Substitutions in a minibinder against a cyanobacterial CheW-like domain

A tryptophan on a strand marks the binding site of this target, a CheW-like domain-containing protein from Cyanobacteriota. Around it lie a methionine-rich loop, a proline-rich loop and the nonpolar face of a helix. All structures and effects on binding described here come from computation, and none has been measured.

Target sequence: MDVDAAIAAAPTPLPNTASLADAPPEAIAETAEEQFLQVTVNGDLPLLLPGVNLVEIMKLTIGQVVPMFDMAPWVMGIYNWRGDMLWIADLGHFLGFAPWYRQAEATTRHTVVVIKPPYDRDQPAQEPPATLGLVVSAVEAMVAYPASTMQPLEGGLEGAIAAIEPGLQPFLQGCFPDGQGRLVLDGTAVLAAMARS

Starting binder, 90 residues: SKKKLKKVKKQLKKLGHDLDKIKDLYDNAEDDEDKRAIIFYLLLGGNLEEAEKMTPEERKKKIRKFKKQMKRFFPSLDDDFFDLDGFFDD

Predicted structure:
Amino acid sequence: MDVDAAIAAAPTPLPNTASLADAPPEAIAETAEEQFLQVTVNGDLPLLLPGVNLVEIMKLTIGQVVPMFDMAPWVMGIYNWRGDMLWIADLGHFLGFAPWYRQAEATTRHTVVVIKPPYDRDQPAQEPPATLGLVVSAVEAMVAYPASTMQPLEGGLEGAIAAIEPGLQPFLQGCFPDGQGRLVLDGTAVLAAMARS
Amino acid sequence: SKKKLKKVKKQLKKLGHDLDKIKDLYDNAEDDEDKRAIIFYLLLGGNLEEAEKMTPEERKKKIRKFKKQMKRFFPSLDDDFFDLDGFFDD
């Protein structure tokens, strides 16, 4: 347990000890960092994608994706990814933004983030995971945050998100209040919702 | 449905295929599964000359593999999605 956090949370503190207590094993685990991929969606919206979903980042040209029929409009098609067929989807379009080809800065080269469901220790994979390639506007950086610092989406932030795009709200799991690309996309929820389509 | 078949024909043309040449192979296919295999192989970016060199069994095995892979993410894809019966019929 982090004694500083416990002291800050205590309703009846000791006589004000400003001292930082020794970091107990629980505090070390609470400060363990998780990795996130910072992406840009819809040309200018920064989002964080949890590293537990991340497989690979690649570039494709539009002609490398083979369109299919009778799929949801945000399904771009399939790509031969290392000998397997990989579905490619327009993440921004899925979330409710205009499709890639109607963006002001449309391009013939796509930045694709390949994602998968997180590993489930109780259900070890018996077959290859259900992977998907997500087209994004850009990949910016890998960033790390202590898992314990993620905040739920509350108050006026929900209104600000709806003003950007209401379709985002079901797929955001929280935020990091540090001023940089802070909304966290629930990659697992995105995968599940796309699969049900 | 006729709407799906029209969309598939348009996509095959966009990929550069000559529908008359596809029909030649299609009409000589072993059975309905092979007919579907020919169309899907080409739709997935396959080459017509390669499809002609394959045996019907080879084409069918490729499409069975592709169907399994396509269903891995979208398990709701069913036989109706892969049904192309009457592709060259009126």

In the starting model, binder helices 1 and 3 meet target Pro67, Met68, Phe69 and Ile78. Helix 5 runs past target Asp84, Met85 and Trp87 and sets its Phe73 against Ala130, Leu132, Leu191, Met194 and Ala195. In the following loop, binder Phe74, Leu77 and Phe81 gather around target Met71. Each trial alters the template, meaning the best binder so far, and is compared with it.

Trial 1 combines L77N and F81L, and predicted affinity is much lower. In the template, binder Leu77 rests on target Met71, while Phe81 covers target Phe69, Asp70 and Met71. The variant has no reliable pose. Making one loop residue polar and the other smaller may strip Met71 of its nonpolar cover.

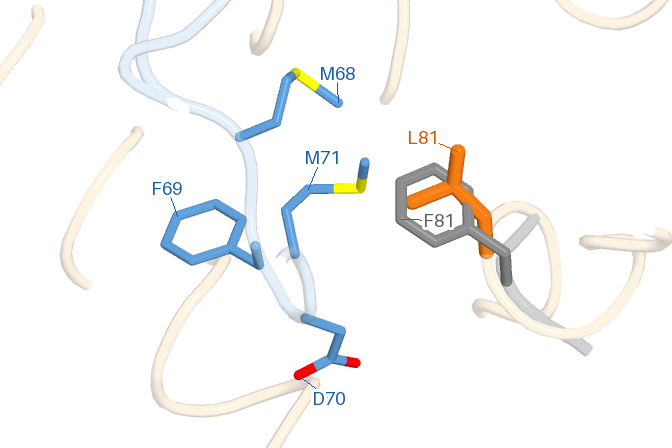
F81L, laid onto the template's pose, near target Met68, Phe69, Asp70 and Met71, with the old side chain gray, the new one orange and target residues blue. Each close-up shows one of several predicted models, with close polar atoms joined by dashes; the text goes by what most predictions agree on, which may be fewer bonds.

With F40W in trial 2, the modelled interaction gets stronger. Phe40, on binder helix 3, has no consistent contact, whereas tryptophan reaches target Met68, which binder Leu43 now leaves. The larger ring probably spans a gap and gives the flexible methionine a broad surface to lie on. This variant becomes the template.

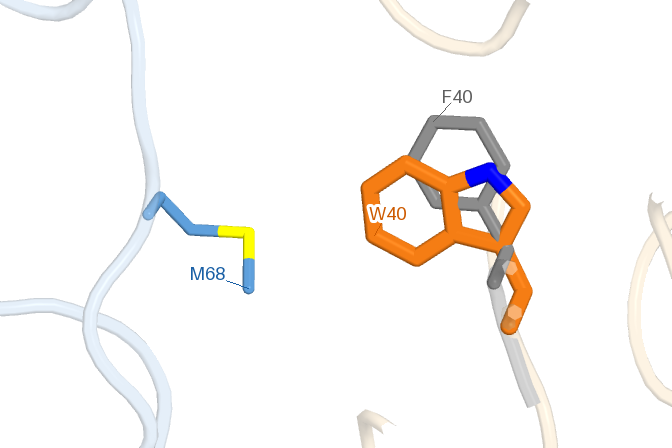
F40W beside target Met68.

Trial 3 introduces M70F, which lowers predicted affinity. Binder Met70, on helix 5, touches target Met68 and Trp87 and hydrogen-bonds to Trp87 through its backbone. Phenylalanine adds target Ile78 and Met85 but loses that bond. Elsewhere, binder Lys7 gains a salt bridge to target Asp70, and binder Phe74 leaves target Val75. The rigid ring may shift the helix enough to outweigh the added packing.

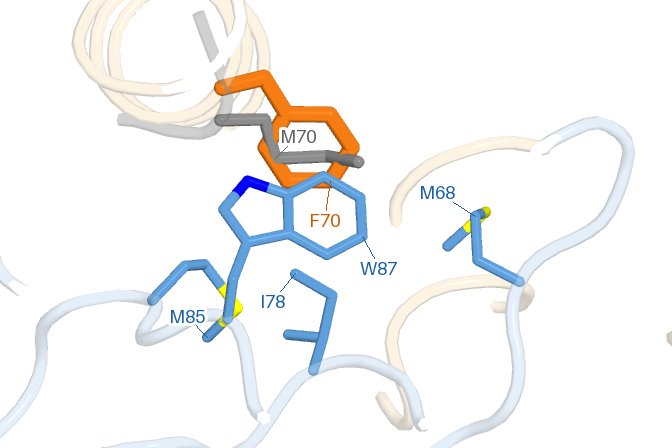
M70F among target Met68, Ile78, Met85 and Trp87.

In trial 4, L77Q makes the modelled interaction far weaker. Leucine lies against target Met71, but glutamine finds no steady partner. Binder Met70 also loses its backbone bond to target Trp87, and new contacts, including a salt bridge from binder Lys68 to target Glu127, do not compensate. The leucine appears to anchor the loop in a way that a polar amide cannot.

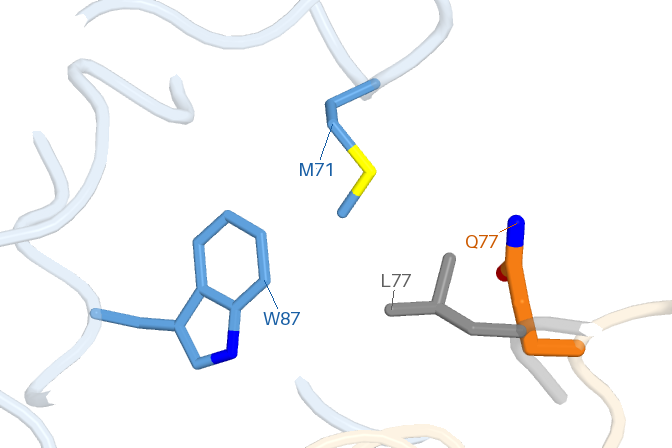
L77Q near target Met71 and Trp87.

Trial 5 pairs Q69E with M70F, and predicted affinity falls sharply. Binder Gln69 hydrogen-bonds to target Asp84 and the Met85 backbone in the template, next to the Met70 bond to Trp87. No dependable pose emerges for the variant. A negative charge near Asp84 may be hard to accommodate when the neighbouring ring already disturbs helix 5.

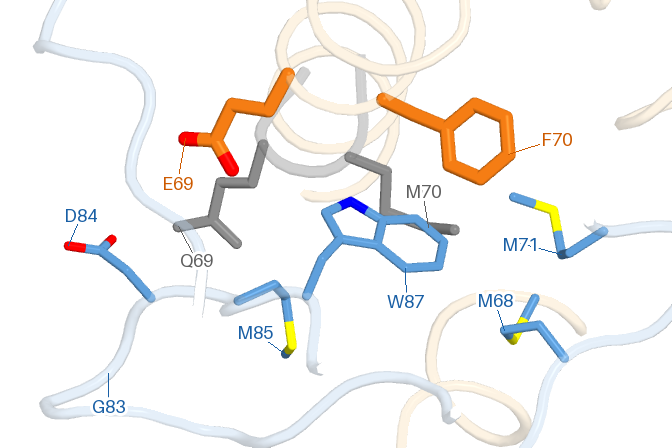
M70F and Q69E with target Met68, Met71, Gly83, Asp84, Met85 and Trp87.

M70F and F87L together, in trial 6, give a weaker modelled interaction. Binder position 87, in a loop, has no lasting target contact with either side chain. Phe70 again adds target Ile78 and Met85 while giving up the backbone bond to target Trp87. The resemblance to trial 3 points to M70F as the likely cause.

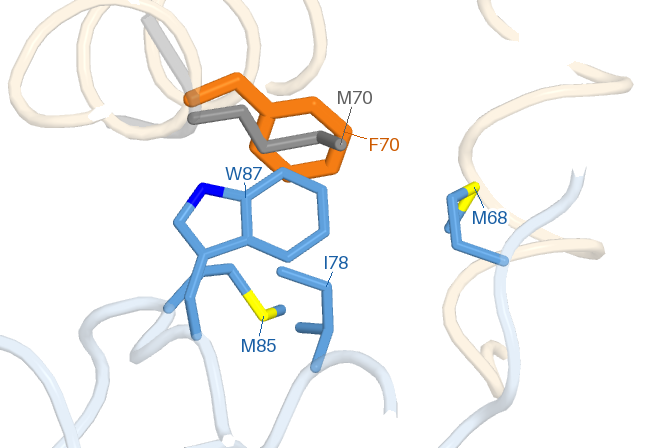
M70F against target Met68, Ile78, Met85 and Trp87.

Trial 7 combines L15A and Q69E, and predicted affinity is higher. Position 15, on binder helix 1, makes no steady contact before or after. Glu69 keeps the bond to the target Met85 backbone but trades the hydrogen bond to Asp84 for a close like charge. Binder Gln11 gains a bond to the target Pro67 backbone, and binder Met70 takes over target Ile78 from Leu44 and Phe66. The local contacts do not explain the gain, and neither substitution can be credited alone. Both enter the template.

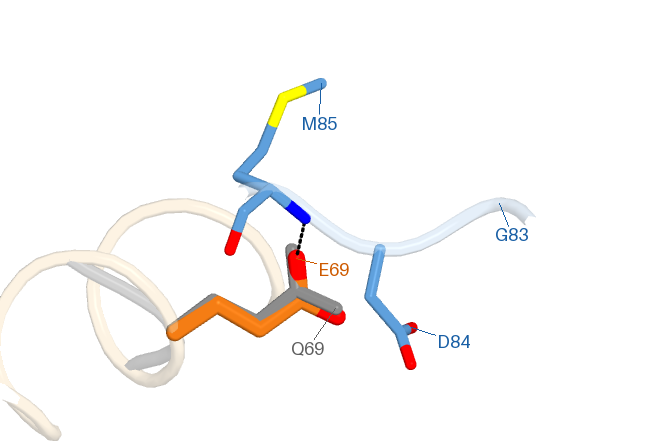
Q69E near target Gly83, Asp84 and Met85.

For V8L, K65N and M70V in trial 8, the modelled interaction is much weaker. In the template, binder Val8 touches target Phe69, Lys65 forms a salt bridge with target Asp84, and Met70 lies across target Met68, Ile78 and Trp87. The variant cannot be placed with confidence. Asparagine removes a positive charge near two acids, and valine is short and poorly suited to a helix, so several causes are plausible.

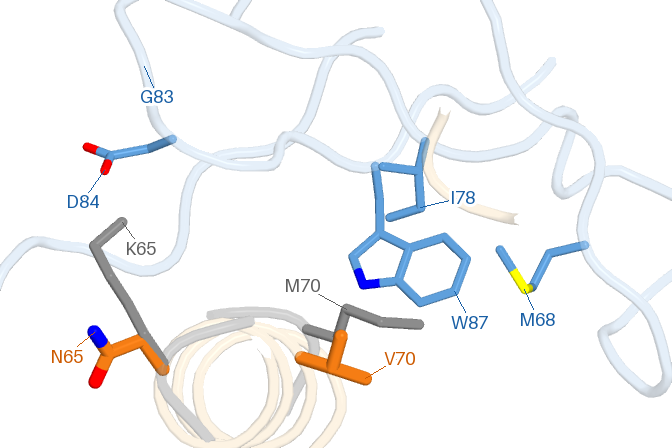
M70V and K65N, laid onto the template's pose, with target Met68, Ile78, Gly83, Asp84 and Trp87.

Trial 9 brings D34E, F66Y and S76Q, and the modelled interaction gets stronger. Position 34, on binder helix 3, remains without a steady contact, and Tyr66 lies on target Met85 as phenylalanine did. In the loop, Ser76 only grazes target Ser197, whereas the longer glutamine hydrogen-bonds to the target Ala195 backbone. Binder Leu44 gains target Ile78 and Met85, and binder Met70 also reaches Met85. The new bond and fuller packing may both contribute. All three substitutions are carried forward.

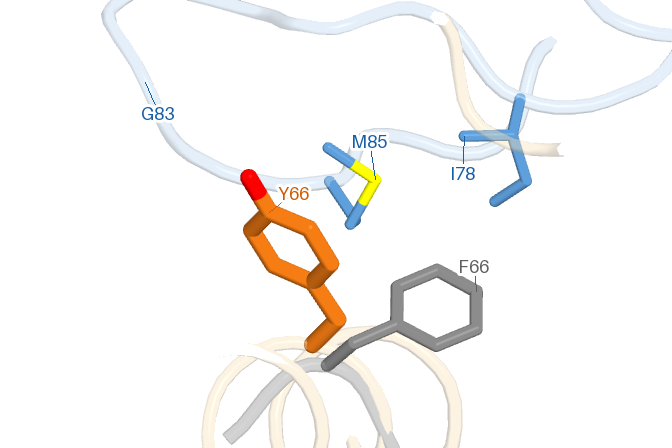
F66Y near target Ile78, Gly83 and Met85.

In trial 10, K4L, L44I and E69S leave predicted affinity far lower. Binder Leu4 touches target Phe69 as lysine did. Ile44 keeps target Met85 but exchanges Ile78 for the polar Asn80, and Ser69 keeps the Met85 backbone bond while leaving Asp84. Binder Trp40 and Phe81 both lose target Phe69, although Lys7 gains it. Lost aromatic packing may matter more than relief of the charge repulsion.

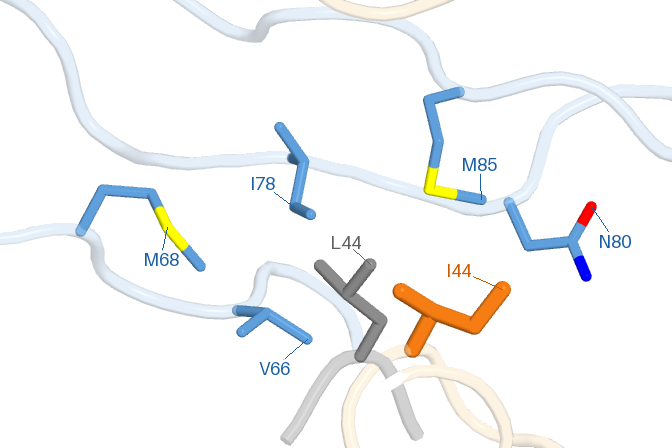
L44I with target Val66, Met68, Ile78, Asn80 and Met85.

Trial 11 makes the reversions W40F and Y66F, and the modelled interaction weakens. Binder Trp40 spans target Met68 and Phe69, but phenylalanine reaches only Phe69. Binder Phe66 adds target Ile78 to its Met85 contact, while binder Leu77 loses target Trp87. In light of trial 2, the smaller ring at position 40 probably accounts for part of the decline.

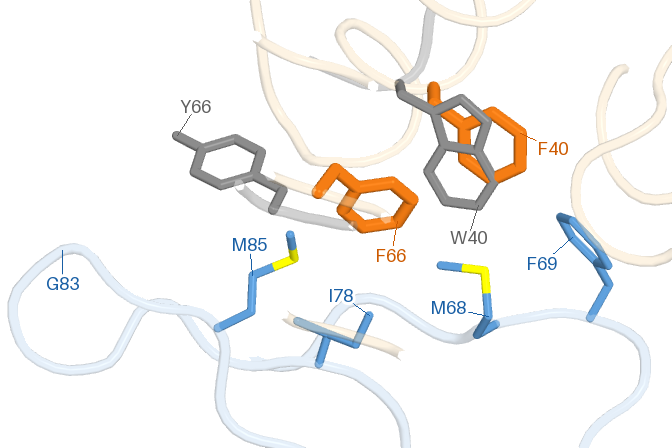
Y66F and W40F with target Met68, Phe69, Ile78, Gly83 and Met85.

R72E, Q76E and L77F make up trial 12, where predicted affinity drops steeply. In the template, binder Arg72 lies along target Pro128, Pro129 and Ala130, Gln76 bonds to the Ala195 backbone, and Leu77 touches target Met71 and Trp87. The variant's pose is uncertain. Glu72 could be repelled by target Glu127, Glu76 cannot donate a side-chain hydrogen bond, and Phe77 may be too bulky.

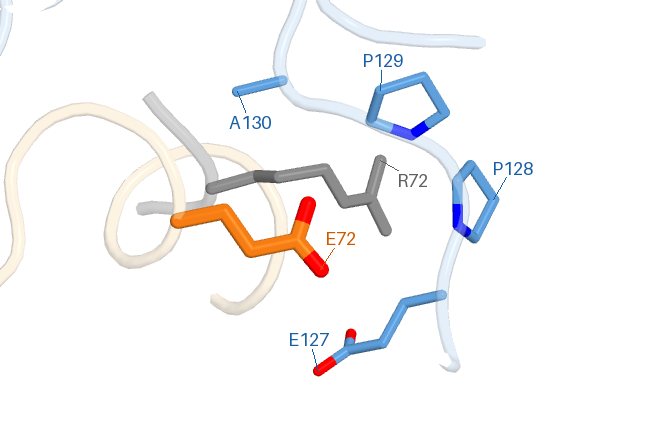
R72E beside target Glu127, Pro128, Pro129 and Ala130.

Trial 13 introduces L44Y, K65A and R72I, giving a much weaker modelled interaction. Binder Leu44 had covered target Ile78 and Met85, Lys65 had engaged target Asp84 and the Gly83 backbone, and Arg72 had lined the proline-rich loop. With no trustworthy pose, crowding by tyrosine and the loss of two long, positive side chains remain only possible explanations.

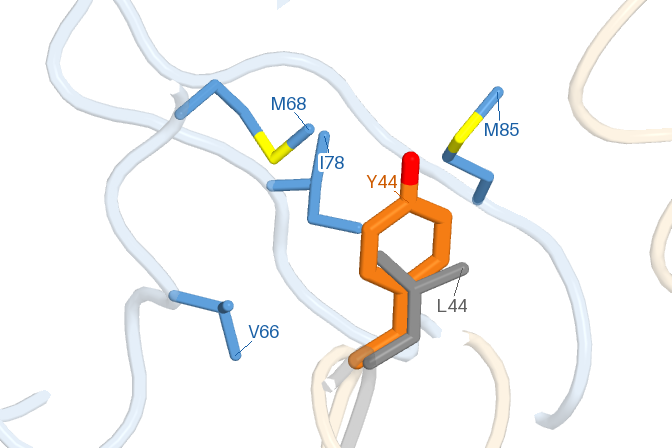
L44Y near target Val66, Met68, Ile78 and Met85.

With L43Y and L77K in trial 14, predicted affinity is far lower. Binder Leu43 touches target Met68, whereas tyrosine meets Val66 and Phe69 and bonds to the Pro67 backbone. Binder Lys77 keeps target Met71 and bonds to the Asp70 backbone, but loses Trp87. Binder Gln11 gives up its bond to Pro67, and Lys4 and Trp40 leave target Phe69. The new hydrogen bonds seem a poor exchange for the contacts they displace.

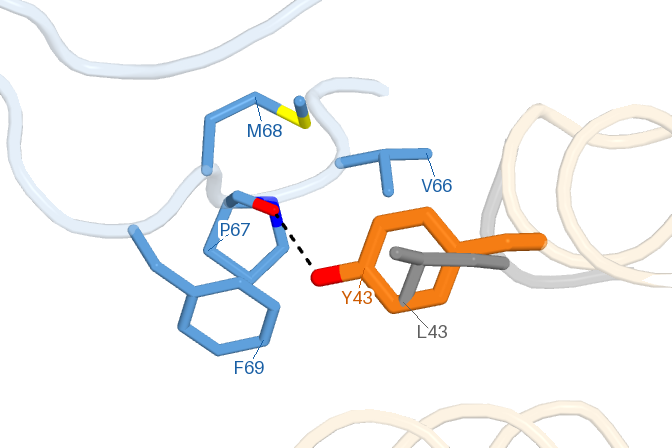
L43Y with target Val66, Pro67, Met68 and Phe69.

Trial 15 pairs W40V with F81Y, and the modelled interaction gets weaker. Binder Val40 holds neither target Met68 nor Phe69, both of which tryptophan covers. Binder Tyr81 retains target Phe69 and Met71, adds Met68 and hydrogen-bonds to the Phe69 backbone. Binder Leu44 also reaches Met68, but these gains apparently fall short of replacing the large ring.

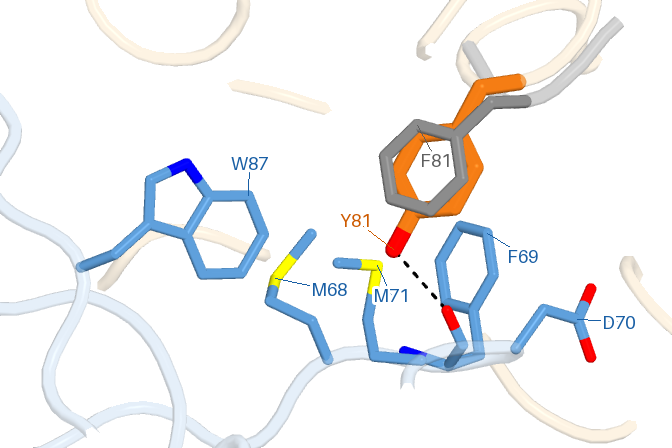
F81Y among target Met68, Phe69, Asp70, Met71 and Trp87.

Q11E and M70L, in trial 16, leave predicted affinity essentially unchanged. Binder Glu11 touches target Pro67 without glutamine's hydrogen bond, and Lys7 gains target Pro67 and Met68. Binder Leu70 reproduces methionine's contacts with target Ile78, Met85 and Trp87, including the backbone bond, which suggests that an aliphatic side chain of similar size fits here. The template stays as it is.

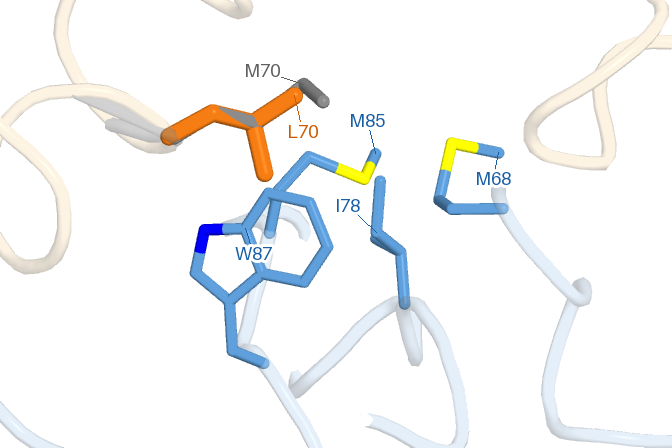
M70L with target Met68, Ile78, Met85 and Trp87.

In trial 17, W40V alone makes the modelled interaction much weaker. Valine again loses tryptophan's contacts with target Met68 and Phe69, presumably because it is too short. The decline is milder in trial 15, so F81Y appears to compensate in part, although it is untested alongside Trp40.

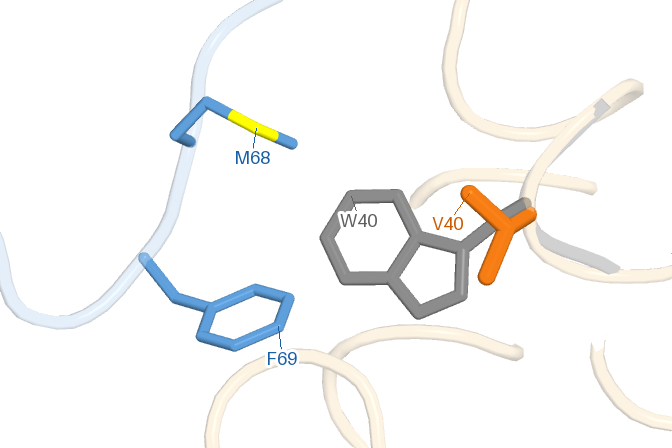
W40V near target Met68 and Phe69.

The best design is the template from trial 9, carrying L15A, D34E, F40W, F66Y, Q69E and S76Q. Its interface is modelled with confidence, and its predicted affinity is far higher than that of the starting binder.

Final sequence: SKKKLKKVKKQLKKAGHDLDKIKDLYDNAEDDEEKRAIIWYLLLGGNLEEAEKMTPEERKKKIRKYKKEMKRFFPQLDDDFFDLDGFFDD

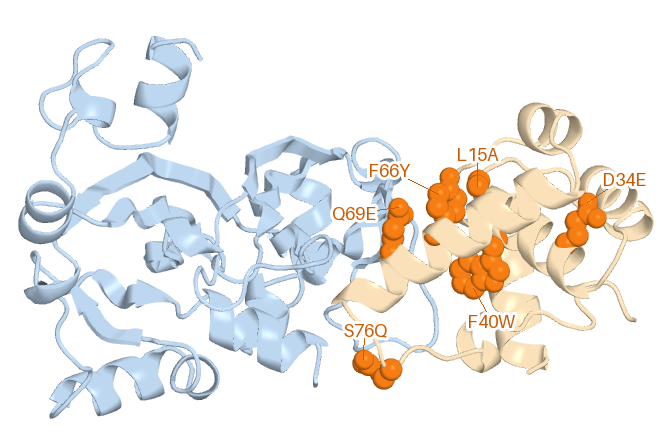
The final complex, with the target pale blue, the binder pale orange and side chains that differ from the start shown as orange spheres.

Against this target, the predictions favor broad nonpolar cover of its Met68, Phe69, Met71 and Trp87. The clearest preferences in the binder are tryptophan at position 40 and leucine at 77, each supported by single substitutions. Position 70 suits methionine, or probably leucine, with its backbone bond to target Trp87 intact. Binder Phe73 and Phe74 supply aromatic packing toward the target helix, though neither is varied.

Evidence from combined substitutions also favors keeping binder Leu43 and Leu44, an aromatic ring at 66 and 81, Lys65 opposite target Asp84, Arg72 along the proline-rich loop and Gln76 at the target Ala195 backbone. The predictions argue against a small side chain at binder position 40, a polar one at 77 and phenylalanine at 70, and against adding contacts at the expense of the packing on target Phe69 and Trp87.